# Fitting an antibody to a SnoaL-like domain

A surface that mixes charged side chains with small nonpolar ones poses a double problem: a binder must cover the hydrophobic patches while compensating any charge it strips of water. Here an antibody Fv meets such a site on a SnoaL-like domain-containing protein from Actinomycetes. All structures and binding outcomes come from computation, not measurement.

Target: MTAPARTDAPLGTAGPARPASWQVQAEVQDFYARQMRLLDEGRAEEWAETFTEDGVFAQNVKPEPWRGRAEIAARMRVGLDRLAARPVTRRHWLGMLIVDEGEEPGTWRCRFYALVFEVPDGGDPRPHLSAPGEDLLVRGEDGRLRIRHRLVEHDGAV

Starting Fv: VH: QVQLVQSGAEVKKPGSSVKVSCKASGYTFSNYAINWVRQAPGQGLEWMGWIFAGKDLQYYNPKFKGRVTITADKSTSTAYMELSSLRSEDTAVYYCARLGESDALDYWGQGTTVTVSS VL: DIVMTQSPDSLAVSLGERATINCRSSQSLLDDSGKNYLEWYQQKPGQPPKLLIYKASNRASGVPDRFSGSGSGTDFTLTISSLQAEDVAVYYCFHNYSAPYTFGGGTKVEIK

Co-folded model of the target and the binder:
Amino acid sequence: MTAPARTDAPLGTAGPARPASWQVQAEVQDFYARQMRLLDEGRAEEWAETFTEDGVFAQNVKPEPWRGRAEIAARMRVGLDRLAARPVTRRHWLGMLIVDEGEEPGTWRCRFYALVFEVPDGGDPRPHLSAPGEDLLVRGEDGRLRIRHRLVEHDGAV
Amino acid sequence: QVQLVQSGAEVKKPGSSVKVSCKASGYTFSNYAINWVRQAPGQGLEWMGWIFAGKDLQYYNPKFKGRVTITADKSTSTAYMELSSLRSEDTAVYYCARLGESDALDYWGQGTTVTVSS
Amino acid sequence: DIVMTQSPDSLAVSLGERATINCRSSQSLLDDSGKNYLEWYQQKPGQPPKLLIYKASNRASGVPDRFSGSGSGTDFTLTISSLQAEDVAVYYCFHNYSAPYTFGGGTKVEIK
Repeated sequence: MTAPARTDAPLGTAGPARPASWQVQAEVQDFYARQMRLLDEGRAEEWAETFTEDGVFAQNVKPEPWRGRAEIAARMRVGLDRLAARPVTRRHWLGMLIVDEGEEPGTWRCRFYALVFEVPDGGDPRPHLSAPGEDLLVRGEDGRLRIRHRLVEHDGAV
Repeated sequence: QVQLVQSGAEVKKPGSSVKVSCKASGYTFSNYAINWVRQAPGQGLEWMGWIFAGKDLQYYNPKFKGRVTITADKSTSTAYMELSSLRSEDTAVYYCARLGESDALDYWGQGTTVTVSS
Repeated sequence: DIVMTQSPDSLAVSLGERATINCRSSQSLLDDSGKNYLEWYQQKPGQPPKLLIYKASNRASGVPDRFSGSGSGTDFTLTISSLQAEDVAVYYCFHNYSAPYTFGGGTKVEIK
């Protein structure tokens, strides 16, 4: 059993958030892995269950964030159905995780890089999307992690 | 070069069915969706549905779902559209078109005129 | 369903003059990668439609550079900078953002 790593900085110092415990970091890695599998398999509604009911998904390439699980599911379903008409498969990778304690108990702030590859039928994998992102994760009363707020900022967007 | 060649004109009676073919050449048929679009005389274009043979997936415009069946034969690189319970308002030119890599209908068949005479 | 509204229904333009066709969608056609799923098609009498513009602003292969597309989200424009005799046709906007896919009502372009 190990304590989280801490700096020698005084308590209450404004600045970088403190790292989550190793157990939480491992849990977050597993959470993202399962979430990305749902997305890659076209399971929009199950993927949306990884957000809280009042969850927000913001992207710099959209004029408005998607608000609430129902809208998030419906909007993602549209995108996945559009992809189904095309001769490609996608692979979503979330990595380079920085998982810090959030401001409220049972919350965490996770920063990540998102990479998405497209694999054309009969072709080589190619980069489709690169984006840094940040999640506010919360633990629900059922003990499960969910995303309350996701921000993704697509590289190269104008 | 990509070609979509459709079956010839049809004259049908109300209540019958018509099956239009669309034979693809010049590309790997199973890797692209074939869309069906119709145009009544003097009217605009109306999307009917698509089939992606390689994924074994179809999608129908709900307006036609009860009457339209879209199929494909990968061994002959041919898509089919069958419209049942024909009415006079189904008189139209029926087109097939490929959804290409640009996410647009980049190649079109020549059209098949279906006339439903009362 | 996404409704596509074109204006005008028809227009007459003198040879060599600018023609402008507008298309408005009832919902945004912009995806999360910044692409607009809006296309323009040209249809001459007795012929199938021909793709002119894809992703709102990209000319398809072989399309003369007098044709240009612009706009984003819900408002799009097809411009023919110098109308030629062979440009007499009906022009349609179309989306494949989400099924069912729909066309605009068409705009008939004539030489005055």

Numbering is sequential along each chain. Binder residues are marked heavy or light, and unmarked residues belong to the target. Each mutant is built on and compared with the reference, the best design so far.

## Light Y to I at 97, Y to F at 101

Light Y97 rests against target V78 and R82, hydrogen-bonding to R82 through its own backbone, while light Y101 grazes A85. With isoleucine and phenylalanine in place, the binder is predicted to underperform the reference badly. No reliable pose emerges to explain why.

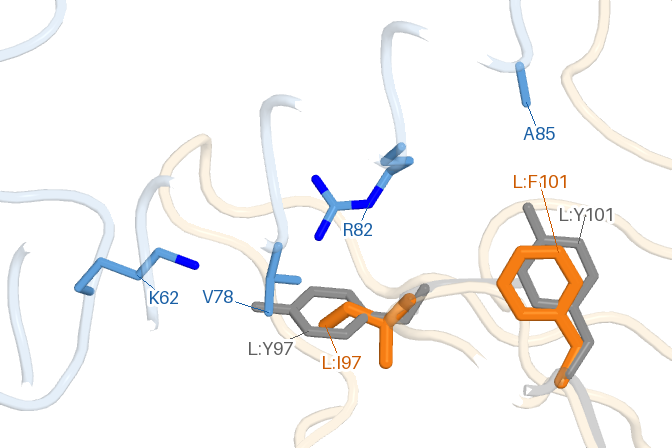
Light Y to I at 97 and Y to F at 101, overlaid on the reference pose, with old side chains gray, new ones orange, and target V78, R82 and A85 blue. Only one of the repeated predictions is pictured each time, with dashes for its possible hydrogen bonds; the text follows the consensus of the predictions, so the two can differ.

## Light Y to H at 97, S to Y at 98

Light Y97 and light S98 both contact V78. The mutant bearing histidine and tyrosine is expected to engage the target far less tightly than the reference does. Its placement is uncertain, and either edit could be responsible.

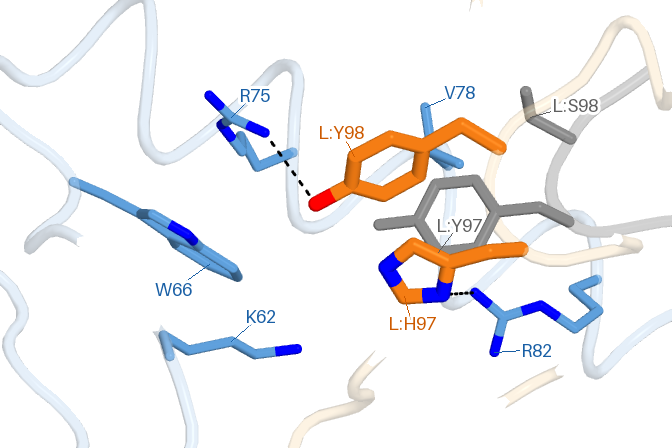
Light Y to H at 97 and S to Y at 98, with target V78 and R82.

## Light S to Q at 33, Y to L at 97

Light S33 skims V61 and H154, while light Y97 covers V78 and R82. Modelling places the glutamine and leucine mutant far below the reference, again without a dependable pose. Every mutant so far removes light Y97, suggesting that its ring matters, although none isolates it.

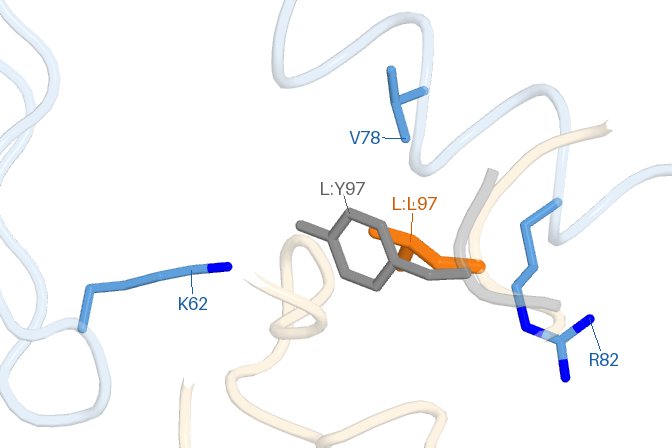
Light Y to L at 97, with target K62, V78 and R82.

## Heavy N to R at 31, light N to T at 96

Heavy N31 scarcely reaches P87 and D121, and light N96 only brushes R82. With arginine and threonine applied, predicted binding is enhanced, and this mutant becomes the reference. Heavy R31 meets D121, light T96 hydrogen-bonds to R86, and light Y37 now also contacts R86. Placing a positive charge beside D121 and giving R86 a hydroxyl partner may both help.

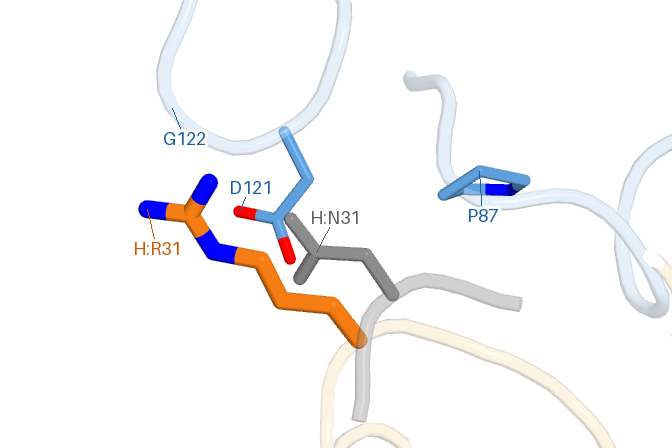
Heavy N to R at 31, with target P87, D121 and G122.

## Heavy Y to L at 32, light Y to L at 37

Heavy Y32 lies against P87, and light Y37 spans R82 and R86. Judged against the reference, the two leucines confer diminished predicted binding. Heavy L32 retains P87, but light L37 reaches only R82, perhaps because a branched side chain cannot cover two arginines as a flat ring does.

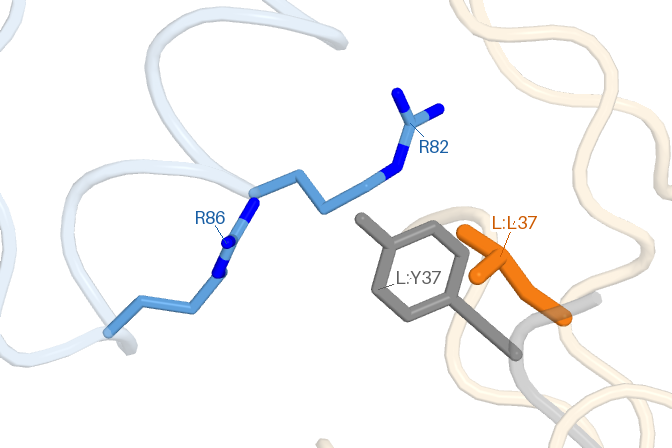
Light Y to L at 37, with target R82 and R86.

## Heavy D to S at 103, light Y to A at 37

Heavy D103 forms a salt bridge with R86, one of the arginines against light Y37. Introducing serine and alanine lowers the computed affinity. Heavy S103 hydrogen-bonds to R86, but light A37 makes no lasting contact and light T96 loses its hydrogen bond. Removing both countercharge and aromatic cover probably leaves R86 poorly accommodated.

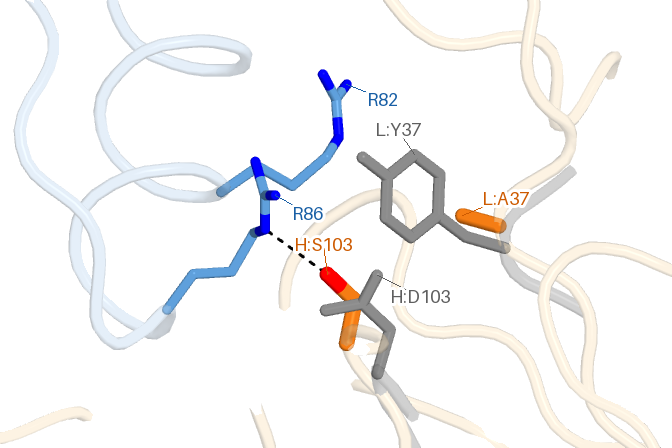
Heavy D to S at 103 and light Y to A at 37, with target R82 and R86.

## Heavy Y to H at 32, L to P at 99

Heavy Y32 touches P87, and heavy L99 sits against A85 and R86. With histidine and proline in place, the modelled binder falls far short of the reference. No trustworthy pose results. Proline may distort heavy CDR3, though the histidine could also contribute.

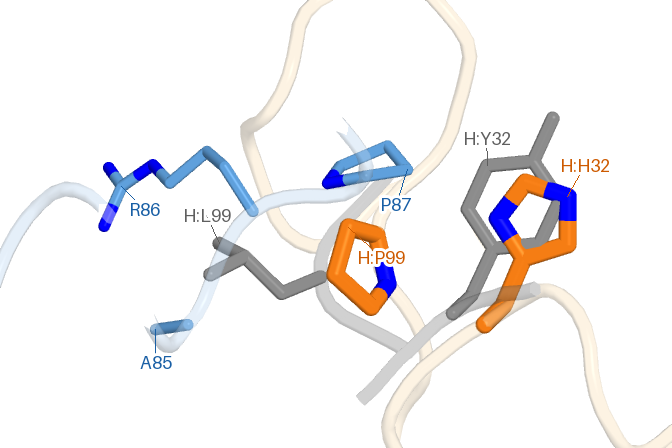
Heavy Y to H at 32 and L to P at 99, overlaid on the reference pose, with target A85, R86 and P87.

## Heavy F to W at 52, light S to Y at 98

Heavy F52 covers A85, R86 and P87, while light S98 now only grazes V78. The mutant bearing tryptophan and tyrosine is predicted to engage less tightly than the reference. The pose shifts: heavy W52 meets P87, V88 and D121, light Y98 meets R82, and heavy R31 leaves D121. The added bulk may not fit the earlier arrangement.

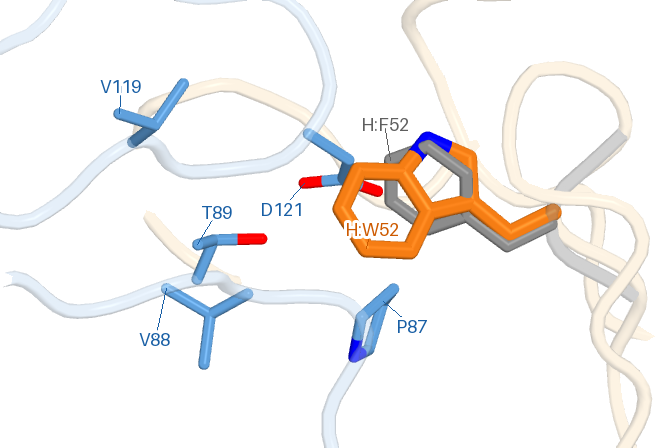
Heavy F to W at 52, with the reference overlaid on the new pose beside target P87, V88 and D121.

## Heavy R to S at 31, Q to K at 58

Heavy R31 contacts D121, whereas heavy Q58 has no consistent target partner. Computation places the serine and lysine mutant about level with the reference, which is retained. Heavy S31 hydrogen-bonds to D121 and heavy K58 remains unengaged, so a small hydrogen-bond donor may serve D121 as well as arginine does.

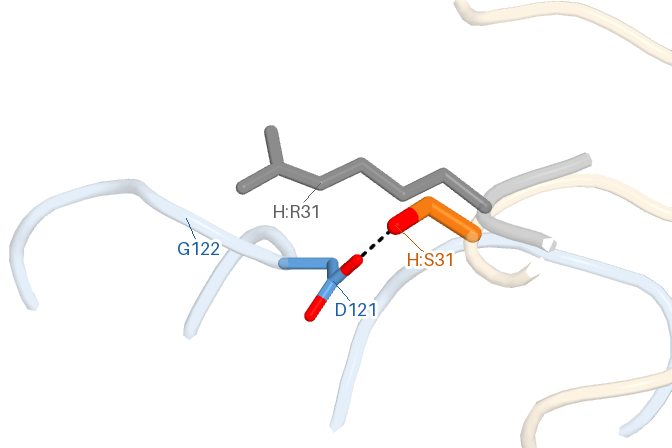
Heavy R to S at 31, with target D121 and G122.

## Light D to N at 32, Y to W at 101

Light D32 lies against V61, K62 and H154, and light Y101 skims A85 and R86. With asparagine and tryptophan applied, binding is expected to strengthen, and both edits enter the reference. Light N32 hydrogen-bonds to Q59 and K62, while light W101 settles against A85. The gain may reflect an amide that both donates and accepts hydrogen bonds, a larger ring reaching the alanine, or both.

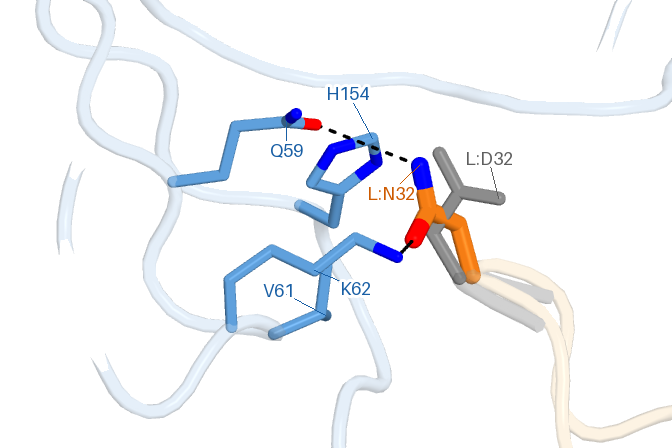
Light D to N at 32, with target Q59, V61, K62 and H154.

## Light Y to V at 37, T to Q at 96

Light Y37 flanks R82 and R86, and light T96 hydrogen-bonds to the latter. Against the reference, valine and glutamine confer greatly diminished predicted binding. Light V37 keeps only R82, light Q96 hardly reaches either arginine, and light N32 loses Q59 and V61. Depriving R86 of two partners is a plausible cause.

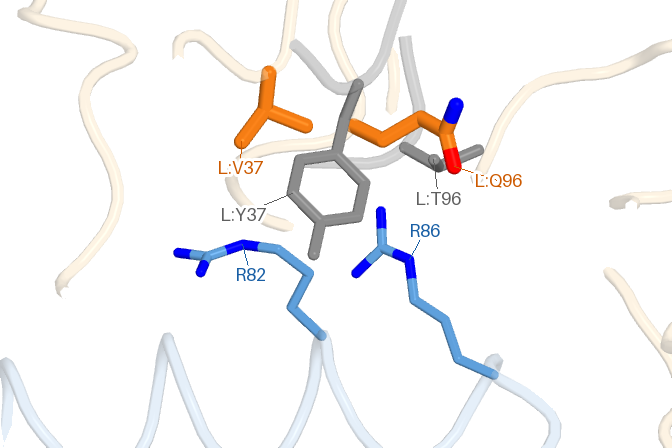
Light Y to V at 37 and T to Q at 96, with target R82 and R86.

## Heavy W to L at 50, F to V at 52

Heavy W50 covers A84 and A85, beside heavy F52 on A85 through P87. Introducing leucine and valine lowers the modelled affinity. Heavy L50 merely brushes A85, and heavy V52 holds A85 alone. New contacts from heavy L57 and heavy Y59 apparently cannot offset the lost aromatic surface.

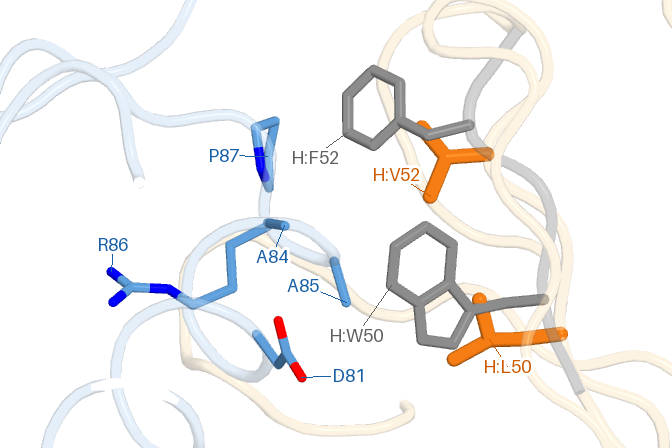
Heavy W to L at 50 and F to V at 52, with target A84 through P87.

## Heavy W to L at 50, light A to I at 99

Heavy W50 rests on A84 and A85, while light A99 makes no persistent target contact. With leucine and isoleucine in place, the mutant is predicted to outbind the reference and replaces it. Heavy L50 just reaches A85, as light I99 does D81, so these contacts explain little. Heavy L57 and heavy Y59 close onto A84, perhaps using the freed space. The leucine's presence here suggests that the preceding loss owed more to replacing heavy F52.

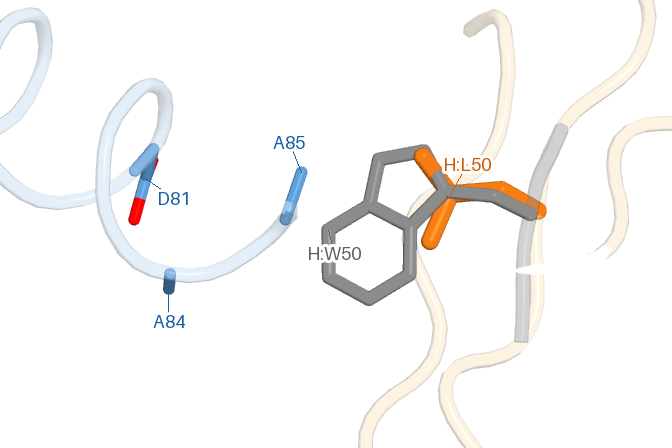
Heavy W to L at 50, with target D81, A84 and A85.

## Heavy F to N at 52, light T to S at 96

Heavy F52 still spans A85 through P87, and light T96 hydrogen-bonds to R86. The mutant bearing asparagine and serine is expected to bind less tightly than the reference. Light S96 preserves that bond, whereas heavy N52 trades broad packing for a hydrogen bond to the A84 backbone, making the missing ring the likelier cause.

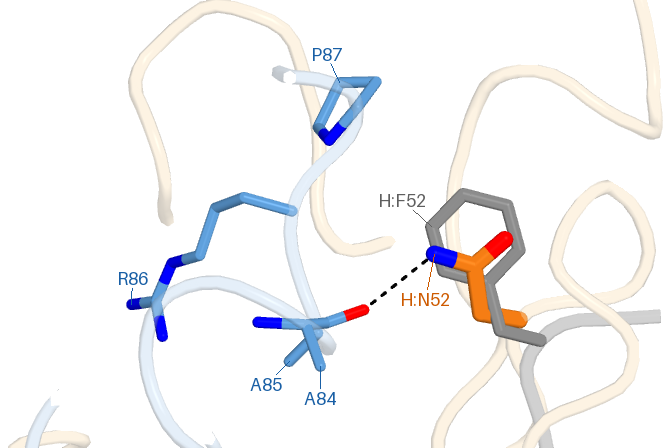
Heavy F to N at 52, with target A84 through P87.

## The resulting design

The best design, predicted to bind far better than the start, carries heavy N to R at position 31 and W to L at position 50, with light D to N at position 32, N to T at position 96, A to I at position 99 and Y to W at position 101.

Final Fv: VH: QVQLVQSGAEVKKPGSSVKVSCKASGYTFSRYAINWVRQAPGQGLEWMGLIFAGKDLQYYNPKFKGRVTITADKSTSTAYMELSSLRSEDTAVYYCARLGESDALDYWGQGTTVTVSS VL: DIVMTQSPDSLAVSLGERATINCRSSQSLLDNSGKNYLEWYQQKPGQPPKLLIYKASNRASGVPDRFSGSGSGTDFTLTISSLQAEDVAVYYCFHTYSIPWTFGGGTKVEIK

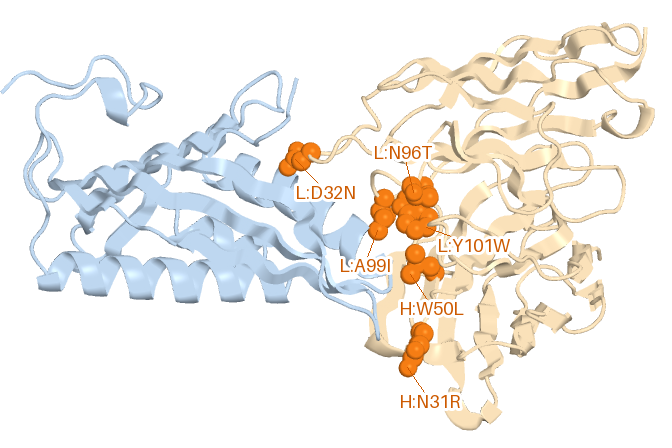
The final complex, with the target pale blue, the binder pale orange and side chains differing from the start as orange spheres.

Although paired edits leave individual contributions uncertain, the predictions favor surrounding target R86 with a carboxylate at heavy 103, a small hydroxyl at light 96 and an aromatic ring at light 37. They favor light Y97 against R82, and nonpolar cover for A85 through P87 from heavy F52, heavy L99 and light W101. At the edges, they suggest an amide at light 32 for Q59 and K62, and a hydrogen-bond donor at heavy 31 for D121. Heavy 50 need not be aromatic, but the predictions argue against resizing heavy F52, placing proline at heavy 99, or replacing the tyrosines at light 37 and 97.